Researcher: An arginine in a loop of the target sits at the centre of this site. The target is a helix-turn-helix domain-containing protein from Streptomyces, possibly just one domain of it, and the binder is an antibody Fv.

Target: MARGSHRPCCTRPHPSVPRPVRVLGGYRVKASLSPTLAEVRKWPATISVPEAATALGCSKSQLYELIKRGDAPVRTLSFGRRYVVITASLVSLLEAV

Starting design: VH: QVELVQSGAEVKKPGESLKISCKGSGYTITYPTIGWVRQAPGKGLEWMGEILLELSKIEYSPSFQGQVTISADKSISTAYLQWSSLKASDTAMYYCARVSSVSFRLHYWGQGTLVTVSS VL: DIALTQPASVSGSPGQSITISCTGTSSDIGEFVGFSWYQQHPGKAPKLMIYEVSKRPSGVSNRFSGSKSGNTASLTISGLQAEDEADYYCSSIVLSTYQLVFGGGTKLTVL

Backbone model:
């Protein structure tokens, strides 16, 4: 699948499944899957690591590594075997950049 | 080995300004966050706030918003705590600690800076 | 009004087990998450003993254990030793504000 380097056997888009164009609230983002800050402000109080990585523009693997070291730029909580990201912390970070 | 070294003890008069420091070393991480904890004589620990050094992203505890200034100089891995006008009630031990982004644990602590404010 | 309440003091004899409680004052169960425990000897910085309710950092004796029921966290010290005499602070994250809060502290005396 998808992104900066090319992809495996399913990398070429199926003609009936083109690369998605995001449509949120009746507008098009720049053919990007990244959410806007306005969208992130409406997210639940905690979100998944992949969702946070998308908002930050980094890979989920990179964000998981930072979280495991306790050194991510956003506040997280550990629930059993998974992590969640505190949305207010993500919003605060995005406002600072 | 993460190490936090704080500036030395201070004896001040009410109304004076003060800036104390917390210098970190041994970081292997991109986004160190330094928190500040107050402990008045004979009293418990109080969370004051934190700063993410790389981006100067600051979060204050509501009780300390507007009472102190947290800042950093990322080029020397140093966080600061500053008062523009000290009060006698500011007499306390002030600790810095590295704040884990996971569950906000404080694993590494500085040695503390004793601030005494008296006439 | 959000606070963590601890008993002012507890005591025990060498070899005994003791438990220190830490109770959130909010009526909302789940308002407090990520309970940690810190040990502080006189004149020293606090030391992390337990994080994420029950996890021990490397170098902390397995005589220290943590648990939680509702908004009450508990630190249990088994096989009490003289060196365990210290102040103990719980902390937690308040979900509504994303702020770290400390309990008032508990003085443990080993008799």
């Amino acid at each position: 699948m998808a992104r900066g380097s090319h992809r495996p056997c399913c990398t070429r888009p199926h003609p009936s499944v083109p690369r998605p164009v995001r449509v949120l609230g009746g507008y098009r983002v720049k053919a990007s899957l990244s959410p806007t800050l306005a969208e992130v402000r409406k997210w639940p109080a905690t979100i998944s690591v992949p969702e946070a990585a998308t908002a930050l523009g980094c890979s989920k693997s990179q964000l998981y590594e930072l979280i495991k070291r306790g050194d991510a730029p956003v506040r997280t909580l550990s629930f059993g075997r998974r992590y969640v990201v505190i949305t207010a912390s993500l919003v605060s970070l995005l406002e600072a950049v | 080995q993460v190490e936090l070294v704080q500036s030395g003890a201070e004896v001040k008069k009410p109304g004076e300004s003060l800036k104390i420091s917390c210098k970190g070393s041994g970081y292997t991480i991109t986004y160190p966050t330094i928190g500040w904890v107050r402990q008045a004589p004979g009293k418990g620990l109080e969370w004051m706030g934190e700063i993410l050094l790389e981006l100067s992203k600051i979060e204050y505890s509501p009780s300390f918003q507007g009472q102190v200034t947290i800042s950093a100089d990322k080029s020397i891995s140093t966080a600061y705590l500053q008062w523009s006008s000290l009060k006698a009630s500011d007499t306390a031990m002030y600790y810095c600690a590295r704040v884990s982004s996971v569950s906000f644990r404080l694993h590494y602590w500085g040695q503390g800076t004793l601030v005494t404010v008296s006439s | 009004d959000i606070a963590l309440t601890q008993p002012a003091s507890v005591s025990g004899s060498p070899g005994q087990s003791i438990t220190i409680s830490c109770t959130g004052t909010s009526s909302d169960i789940g308002e407090f998450v990520g309970f940690s425990w810190y040990q502080q000897h006189p004149g020293k910085a606090p030391k992390l003993m337990i994080y994420e309710v029950s996890k021990r950092p490397s170098g902390v004796s397995n005589r220290f254990s943590g648990s939680k029921s509702g908004n009450t966290a508990s630190l249990t010290i088994s096989g009490l030793q003289a060196e365990d005499e210290a102040d103990y602070y719980c902390s937690s994250i308040v979900l509504s504000t994303y702020q770290l809060v400390f309990g008032g502290g508990t003085k443990l005396t080993v008799l």

How do they meet?

Modeller: Every structure and binding effect here is computed rather than measured. Numbering is sequential along each chain, with no antibody scheme. That arginine, target Arg75, forms a salt bridge with heavy Glu50 and lies against heavy Phe104. CDR-H3 pairs its backbone with target Gly70 and Thr76, while light Tyr98 rests on target Ile86 and Ala88.

Researcher: Is a variant with heavy Y31L and S100D expected to keep, gain or lose binding?

Modeller: It is likely to lose binding, so the start remains the parent, the design we build on. Heavy Tyr31 in CDR-H1 lies against target Leu66 and Pro73, and heavy Ser100 in CDR-H3 grazes target Gly70. The variant cannot be placed reliably, so its contacts offer no explanation, and this step cannot separate the swaps.

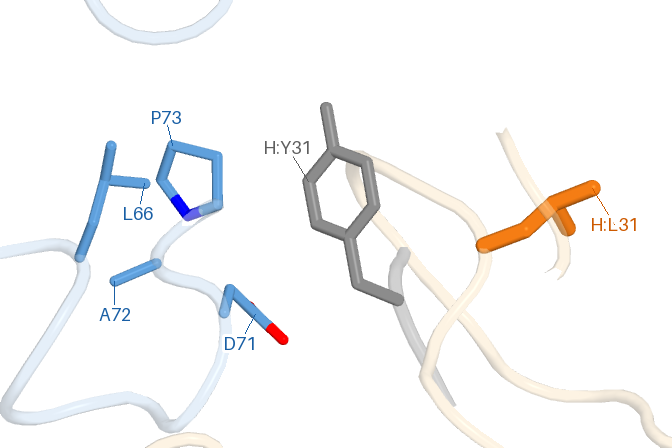
Heavy Y31L, with the old side chain gray, the new one orange, and target Leu66, Asp71, Ala72 and Pro73 blue. These views use one predicted model apiece and draw its polar contacts as dashes; the description keeps to bonds found in a majority of the models.

Researcher: Can heavy T30K out-bind the parent?

Modeller: Yes, it is predicted to, and it becomes the parent. In CDR-H1, heavy Thr30 only brushes target Arg69. After the swap, heavy Lys30 and Tyr31 both hydrogen-bond to target Asp71 through their backbones. That suggests a better-seated loop, although some contacts go, including heavy Arg98's salt bridge to that aspartate.

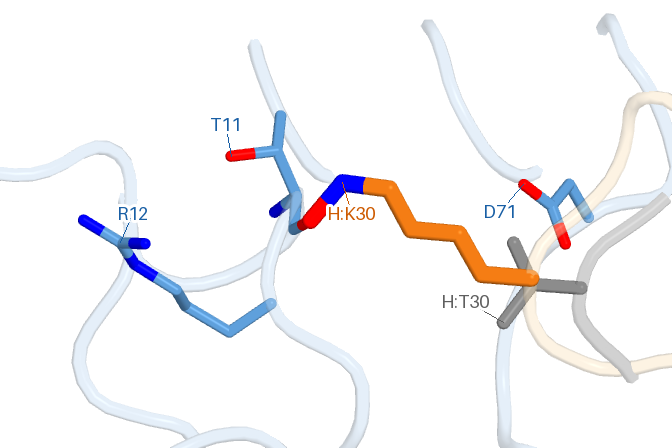
Heavy T30K beside target Thr11, Arg12 and Asp71.

Researcher: Is heavy Y31R with V99P something I'd regret ordering?

Modeller: Probably; predicted binding gets far worse, so neither stays. In the parent, heavy Tyr31 meets target Asp71 and Pro73, and heavy Val99 meets target Arg75. No dependable arrangement emerges for the variant. Trading an aromatic ring for a charge could hurt, as could constraining CDR-H3 with proline.

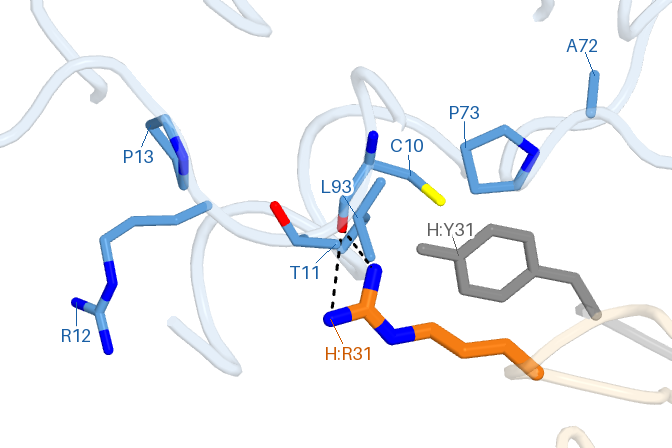
Heavy Y31R with nearby target residues, including Ala72, Pro73 and Leu93.

Researcher: Should heavy V102N keep, gain or lose binding?

Modeller: It is likely to gain, and the swap is carried forward. Heavy Val102 in CDR-H3 sits against target Ile67 and Tyr83. Asparagine keeps both contacts and adds hydrogen bonds to Thr76 and Ser78 on a target strand. Reaching that strand may be what helps.

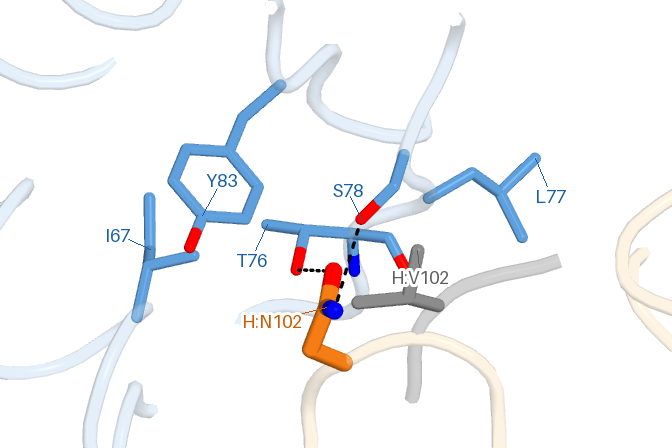
Heavy V102N among target Ile67, Thr76, Leu77, Ser78 and Tyr83.

Researcher: Can heavy I29G with light Y98H beat that parent?

Modeller: Yes, modelled binding improves, and both stay. In CDR-L3, light Tyr98 leans on target Ile86, whereas histidine lies against target Ala88 and Ser89 and hydrogen-bonds to target Arg75 through backbone and side chain. Glycine at heavy 29 gives up most of isoleucine's contact with target Asp71, perhaps letting CDR-H1 relax. Either swap could be responsible.

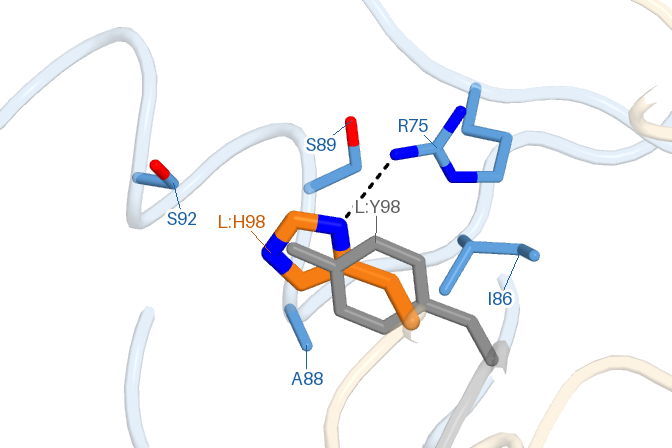
Light Y98H with target Arg75, Ile86, Ala88, Ser89 and Ser92.

Researcher: Would I regret ordering heavy K30N with V99Y?

Modeller: Probably; computed binding falls sharply, and the parent stands. Heavy Asn30 keeps the backbone bond to target Asp71. Heavy Tyr99 presses on target Arg75, which valine only skims, while heavy Ser101 loses its backbone pairing with target Gly70 and heavy Leu52 leaves target Pro73. The ring may crowd the interface, though its effect is not isolated.

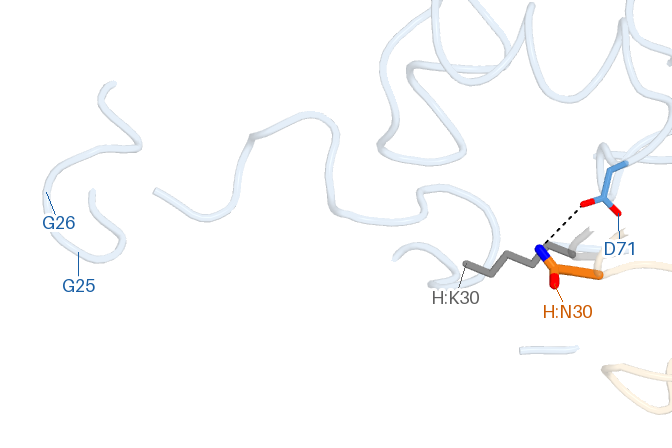
Heavy K30N near target Gly25, Gly26 and Asp71.

Researcher: What is expected of heavy K30A with L53I: binding kept, gained or lost?

Modeller: Likely kept, and the parent stays. Heavy Ala30 makes the same backbone bond to target Asp71 as lysine, so the positive charge seems dispensable. At heavy 53 in CDR-H2, neither leucine nor isoleucine makes lasting contact with the target.

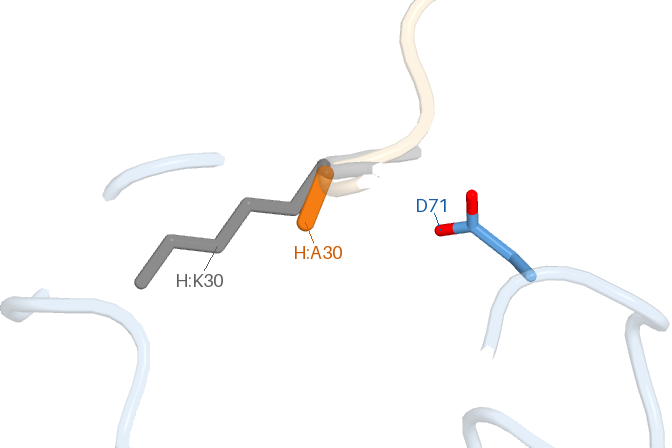
Heavy K30A beside target Asp71, with the old binder overlaid on the new pose.

Researcher: Can heavy S100L out-bind the parent?

Modeller: No, it is predicted to fall short and is dropped. Leucine sits against target Gly70, which serine hardly reaches. Heavy Asn102 then trades target Thr76, Ser78 and Tyr83 for target Gly70 and the Ile67 backbone. The added bulk seems to shift CDR-H3.

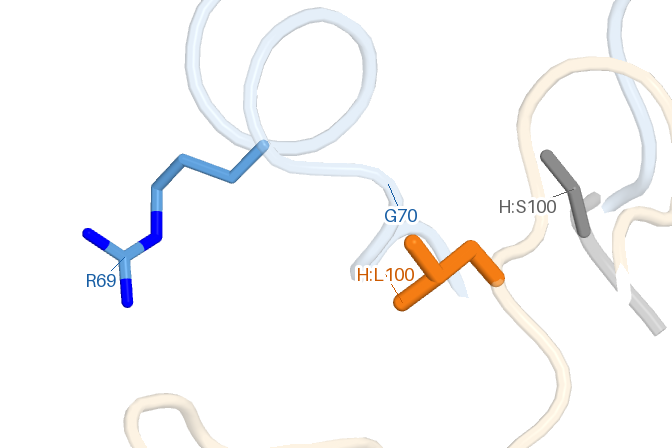
Heavy S100L next to target Arg69 and Gly70.

Researcher: Is heavy K57L an order I'd regret?

Modeller: Probably; predicted binding gets worse, so lysine stays. Heavy Lys57 in CDR-H2 lies along Leu93 and Ala96 of a target helix. Leucine meets target Ser92 and Leu93 but misses Ala96, and elsewhere heavy Tyr31 leaves target Leu66. Lysine's longer, flexible chain may fit this helix better than a branched one.

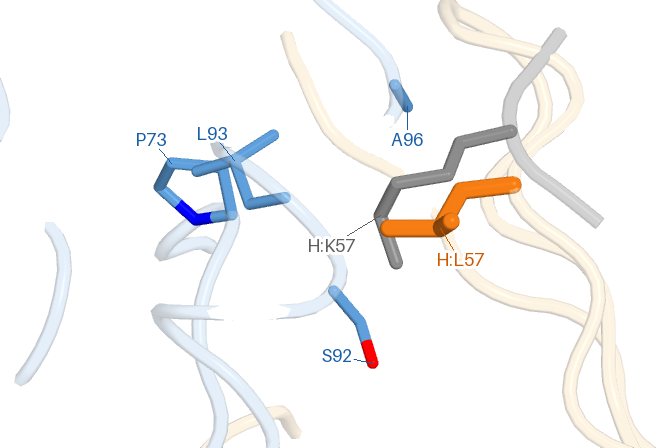
Heavy K57L with target Pro73, Ser92, Leu93 and Ala96.

Researcher: Would heavy S100Y keep, gain or lose binding?

Modeller: It is likely to lose a great deal, and is not retained. Tyrosine presses on target Gly70 where serine makes only glancing contact. Heavy Ser101 loses its bond to the target Asp71 backbone and its packing on target Ala72, and heavy Asn102 again turns toward target Ile67. As with leucine, bulk appears to unseat the neighbours.

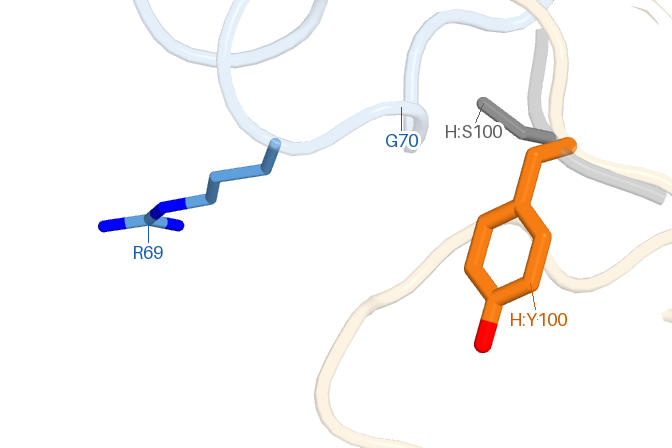
Heavy S100Y next to target Arg69 and Gly70.

Researcher: Can heavy T28D with Y31F do better than the parent?

Modeller: No, the prediction is a tie, and neither is adopted. Heavy 28 has no stable contact before or after. Heavy Phe31 keeps tyrosine's contacts with target Leu66, Asp71 and Pro73 and adds target Thr11 and Ala72, suggesting that the ring suffices on this largely nonpolar patch.

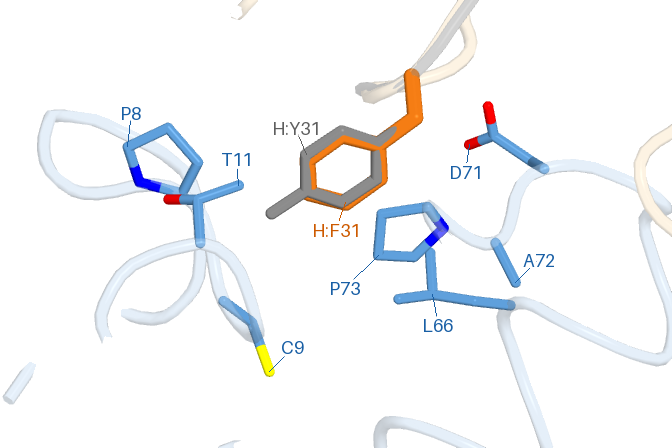
Heavy Y31F near target Thr11, Leu66, Asp71, Ala72 and Pro73, with the old binder overlaid on the new pose.

Researcher: Would I regret heavy F104S, binding-wise?

Modeller: No, it improves predicted binding and joins the parent. Heavy Phe104 in CDR-H3 lies against target Arg75, whereas serine hydrogen-bonds to it. Heavy Tyr31 also gains a bond to the target Cys9 backbone, and heavy Asn102 reaches target Leu77. A small polar partner may suit the charged arginine and leave room for a closer fit.

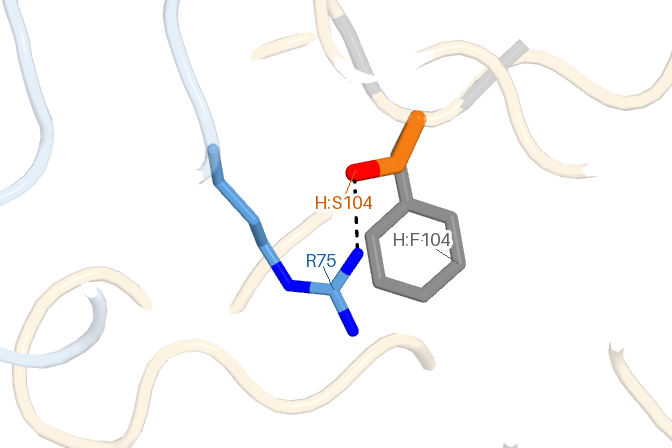
Heavy F104S beside target Arg75, with the old binder overlaid on the new pose.

Researcher: Is light K55R expected to keep, gain or lose binding?

Modeller: Likely to keep it, leaving the parent unchanged. Light Lys55 in CDR-L2 grazes target Ser78, and the similarly charged arginine grazes target Ser78 and Gly80. Light Glu52 loses a bond to the target Ser78 backbone at no evident cost.

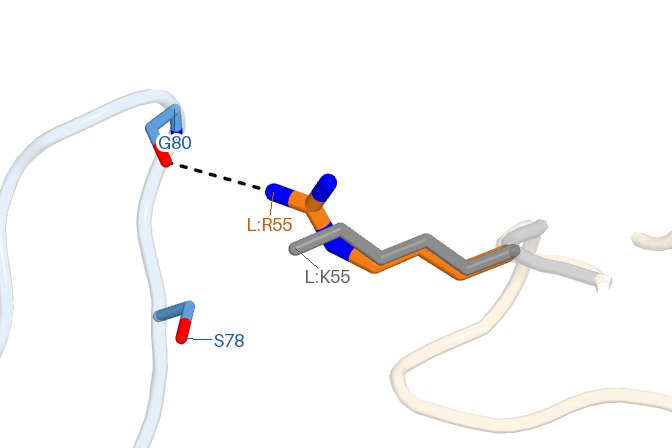
Light K55R near target Ser78 and Gly80.

Researcher: Can heavy S100D alone out-bind the parent?

Modeller: No, it ties in the modelling, so serine stays. Aspartate makes fuller contact with target Gly70 without the rearrangement seen with leucine or tyrosine, perhaps because it is smaller. This points to heavy Y31L as the trouble in the first step, although the parent has since changed.

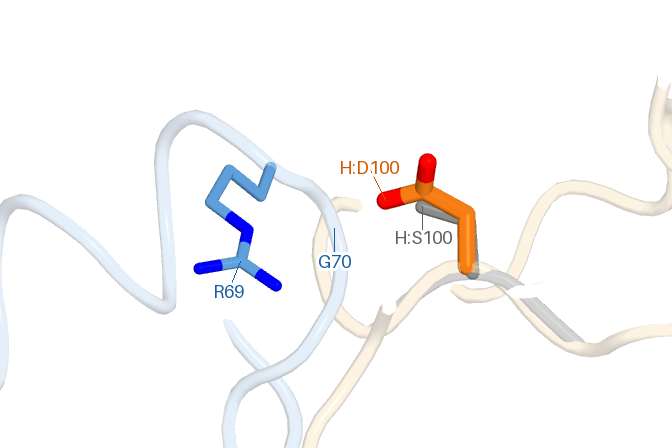
Heavy S100D next to target Arg69 and Gly70.

Researcher: And would I regret ordering heavy Y31F by itself?

Modeller: Not really; predicted binding is about the same, and tyrosine remains. Phenylalanine loses target Pro8 and the bond to the target Cys9 backbone, but keeps target Leu66, Asp71 and Pro73 and adds Ala72. The hydroxyl looks optional. Heavy Asn102 also loses its bond to target Thr76 here, so that loss alone is unlikely to explain the setbacks at heavy 100.

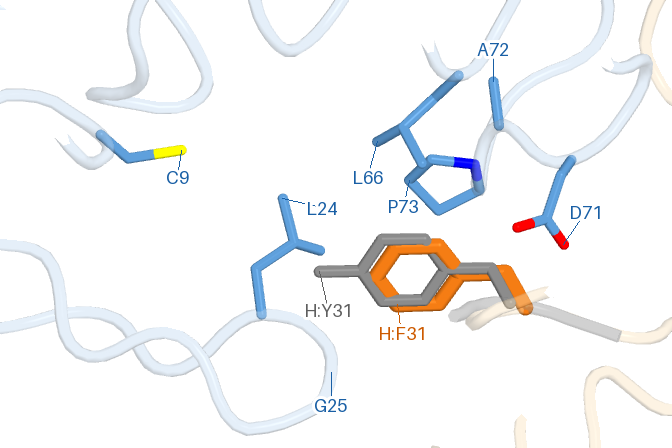
Heavy Y31F among target residues including Cys9, Leu66, Asp71, Ala72 and Pro73.

Researcher: Should light T97W keep, gain or lose binding?

Modeller: It is likely to lose binding and is set aside. Light Thr97 in CDR-L3 brushes target Ala88, while tryptophan finds no steady partner. Heavy Asn102 loses target Leu77 and light Glu52 its bond to the target Ser78 backbone, though heavy Tyr27 gains one to target Asp71. The harm seems indirect, and the contacts do not settle its cause.

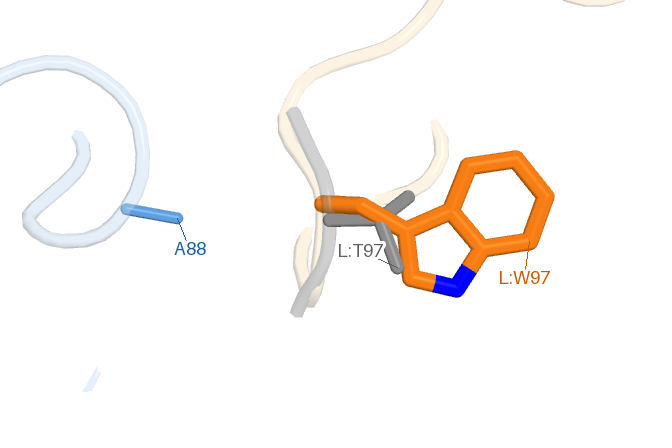
Light T97W near target Ala88.

Researcher: Can heavy N102M out-bind the parent?

Modeller: No, a tie is predicted, so asparagine stays. Methionine gives up the hydrogen bonds to target Thr76, Leu77 and Ser78 and instead nestles against target Ile67, Thr76, Leu77 and Tyr83. Both residues reach a stretch of strand that valine misses, so reach may matter more than polarity.

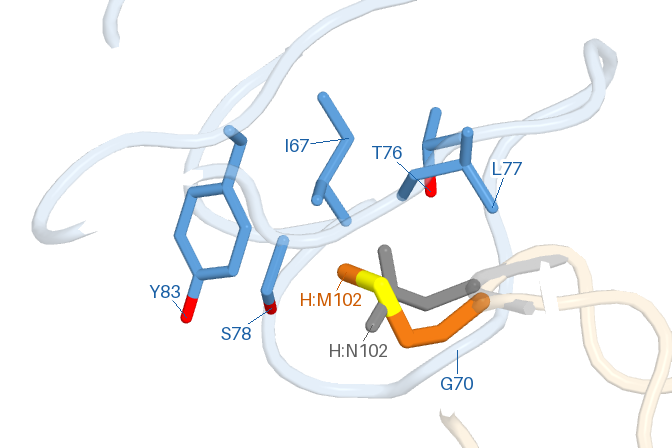
Heavy N102M among target Ile67, Gly70, Thr76, Leu77, Ser78 and Tyr83.

Researcher: Which design is best overall?

Modeller: The one with heavy I29G, T30K, V102N and F104S plus light Y98H. It is predicted to bind far better than the start, and its interface is modelled with confidence.

Final design: VH: QVELVQSGAEVKKPGESLKISCKGSGYTGKYPTIGWVRQAPGKGLEWMGEILLELSKIEYSPSFQGQVTISADKSISTAYLQWSSLKASDTAMYYCARVSSNSSRLHYWGQGTLVTVSS VL: DIALTQPASVSGSPGQSITISCTGTSSDIGEFVGFSWYQQHPGKAPKLMIYEVSKRPSGVSNRFSGSKSGNTASLTISGLQAEDEADYYCSSIVLSTHQLVFGGGTKLTVL

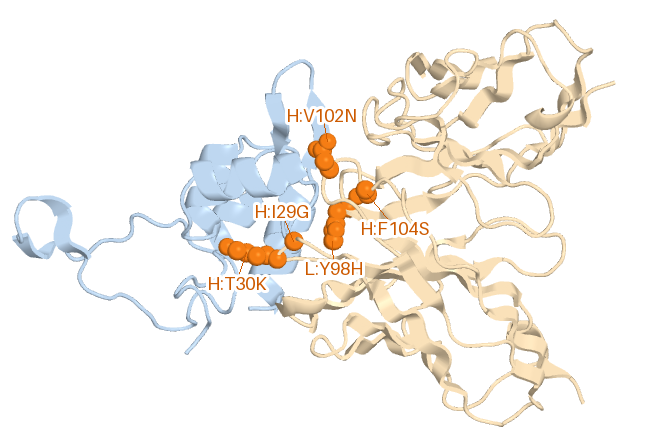
The whole final complex, with the target pale blue, the binder pale orange and side chains that differ from the start as orange spheres.

Researcher: So what does this target want from a binder?

Modeller: The predictions favor a CDR-H3 fitted closely along the target from Gly70 to Ser78, held by the backbones of heavy Ser101 and Ser103. Heavy 100 does best small, as serine or aspartate, and heavy 102 with a side chain that reaches the strand, as asparagine or methionine. Around target Arg75 they favor polar partners: heavy Glu50, heavy Ser104 and possibly light His98, whose effect is not separated from that of heavy Gly29.

In CDR-H1, they favor backbone bonds to target Asp71, with lysine or alanine at heavy 30, and an aromatic ring at heavy 31 over target Leu66 and Pro73. Against the target helix, lysine at heavy 57 is preferred to leucine. They argue against bulk at heavy 100 and tryptophan at light 97. Less certainly, since those swaps come in pairs, they also discourage leucine or arginine at heavy 31 and proline or tyrosine at heavy 99.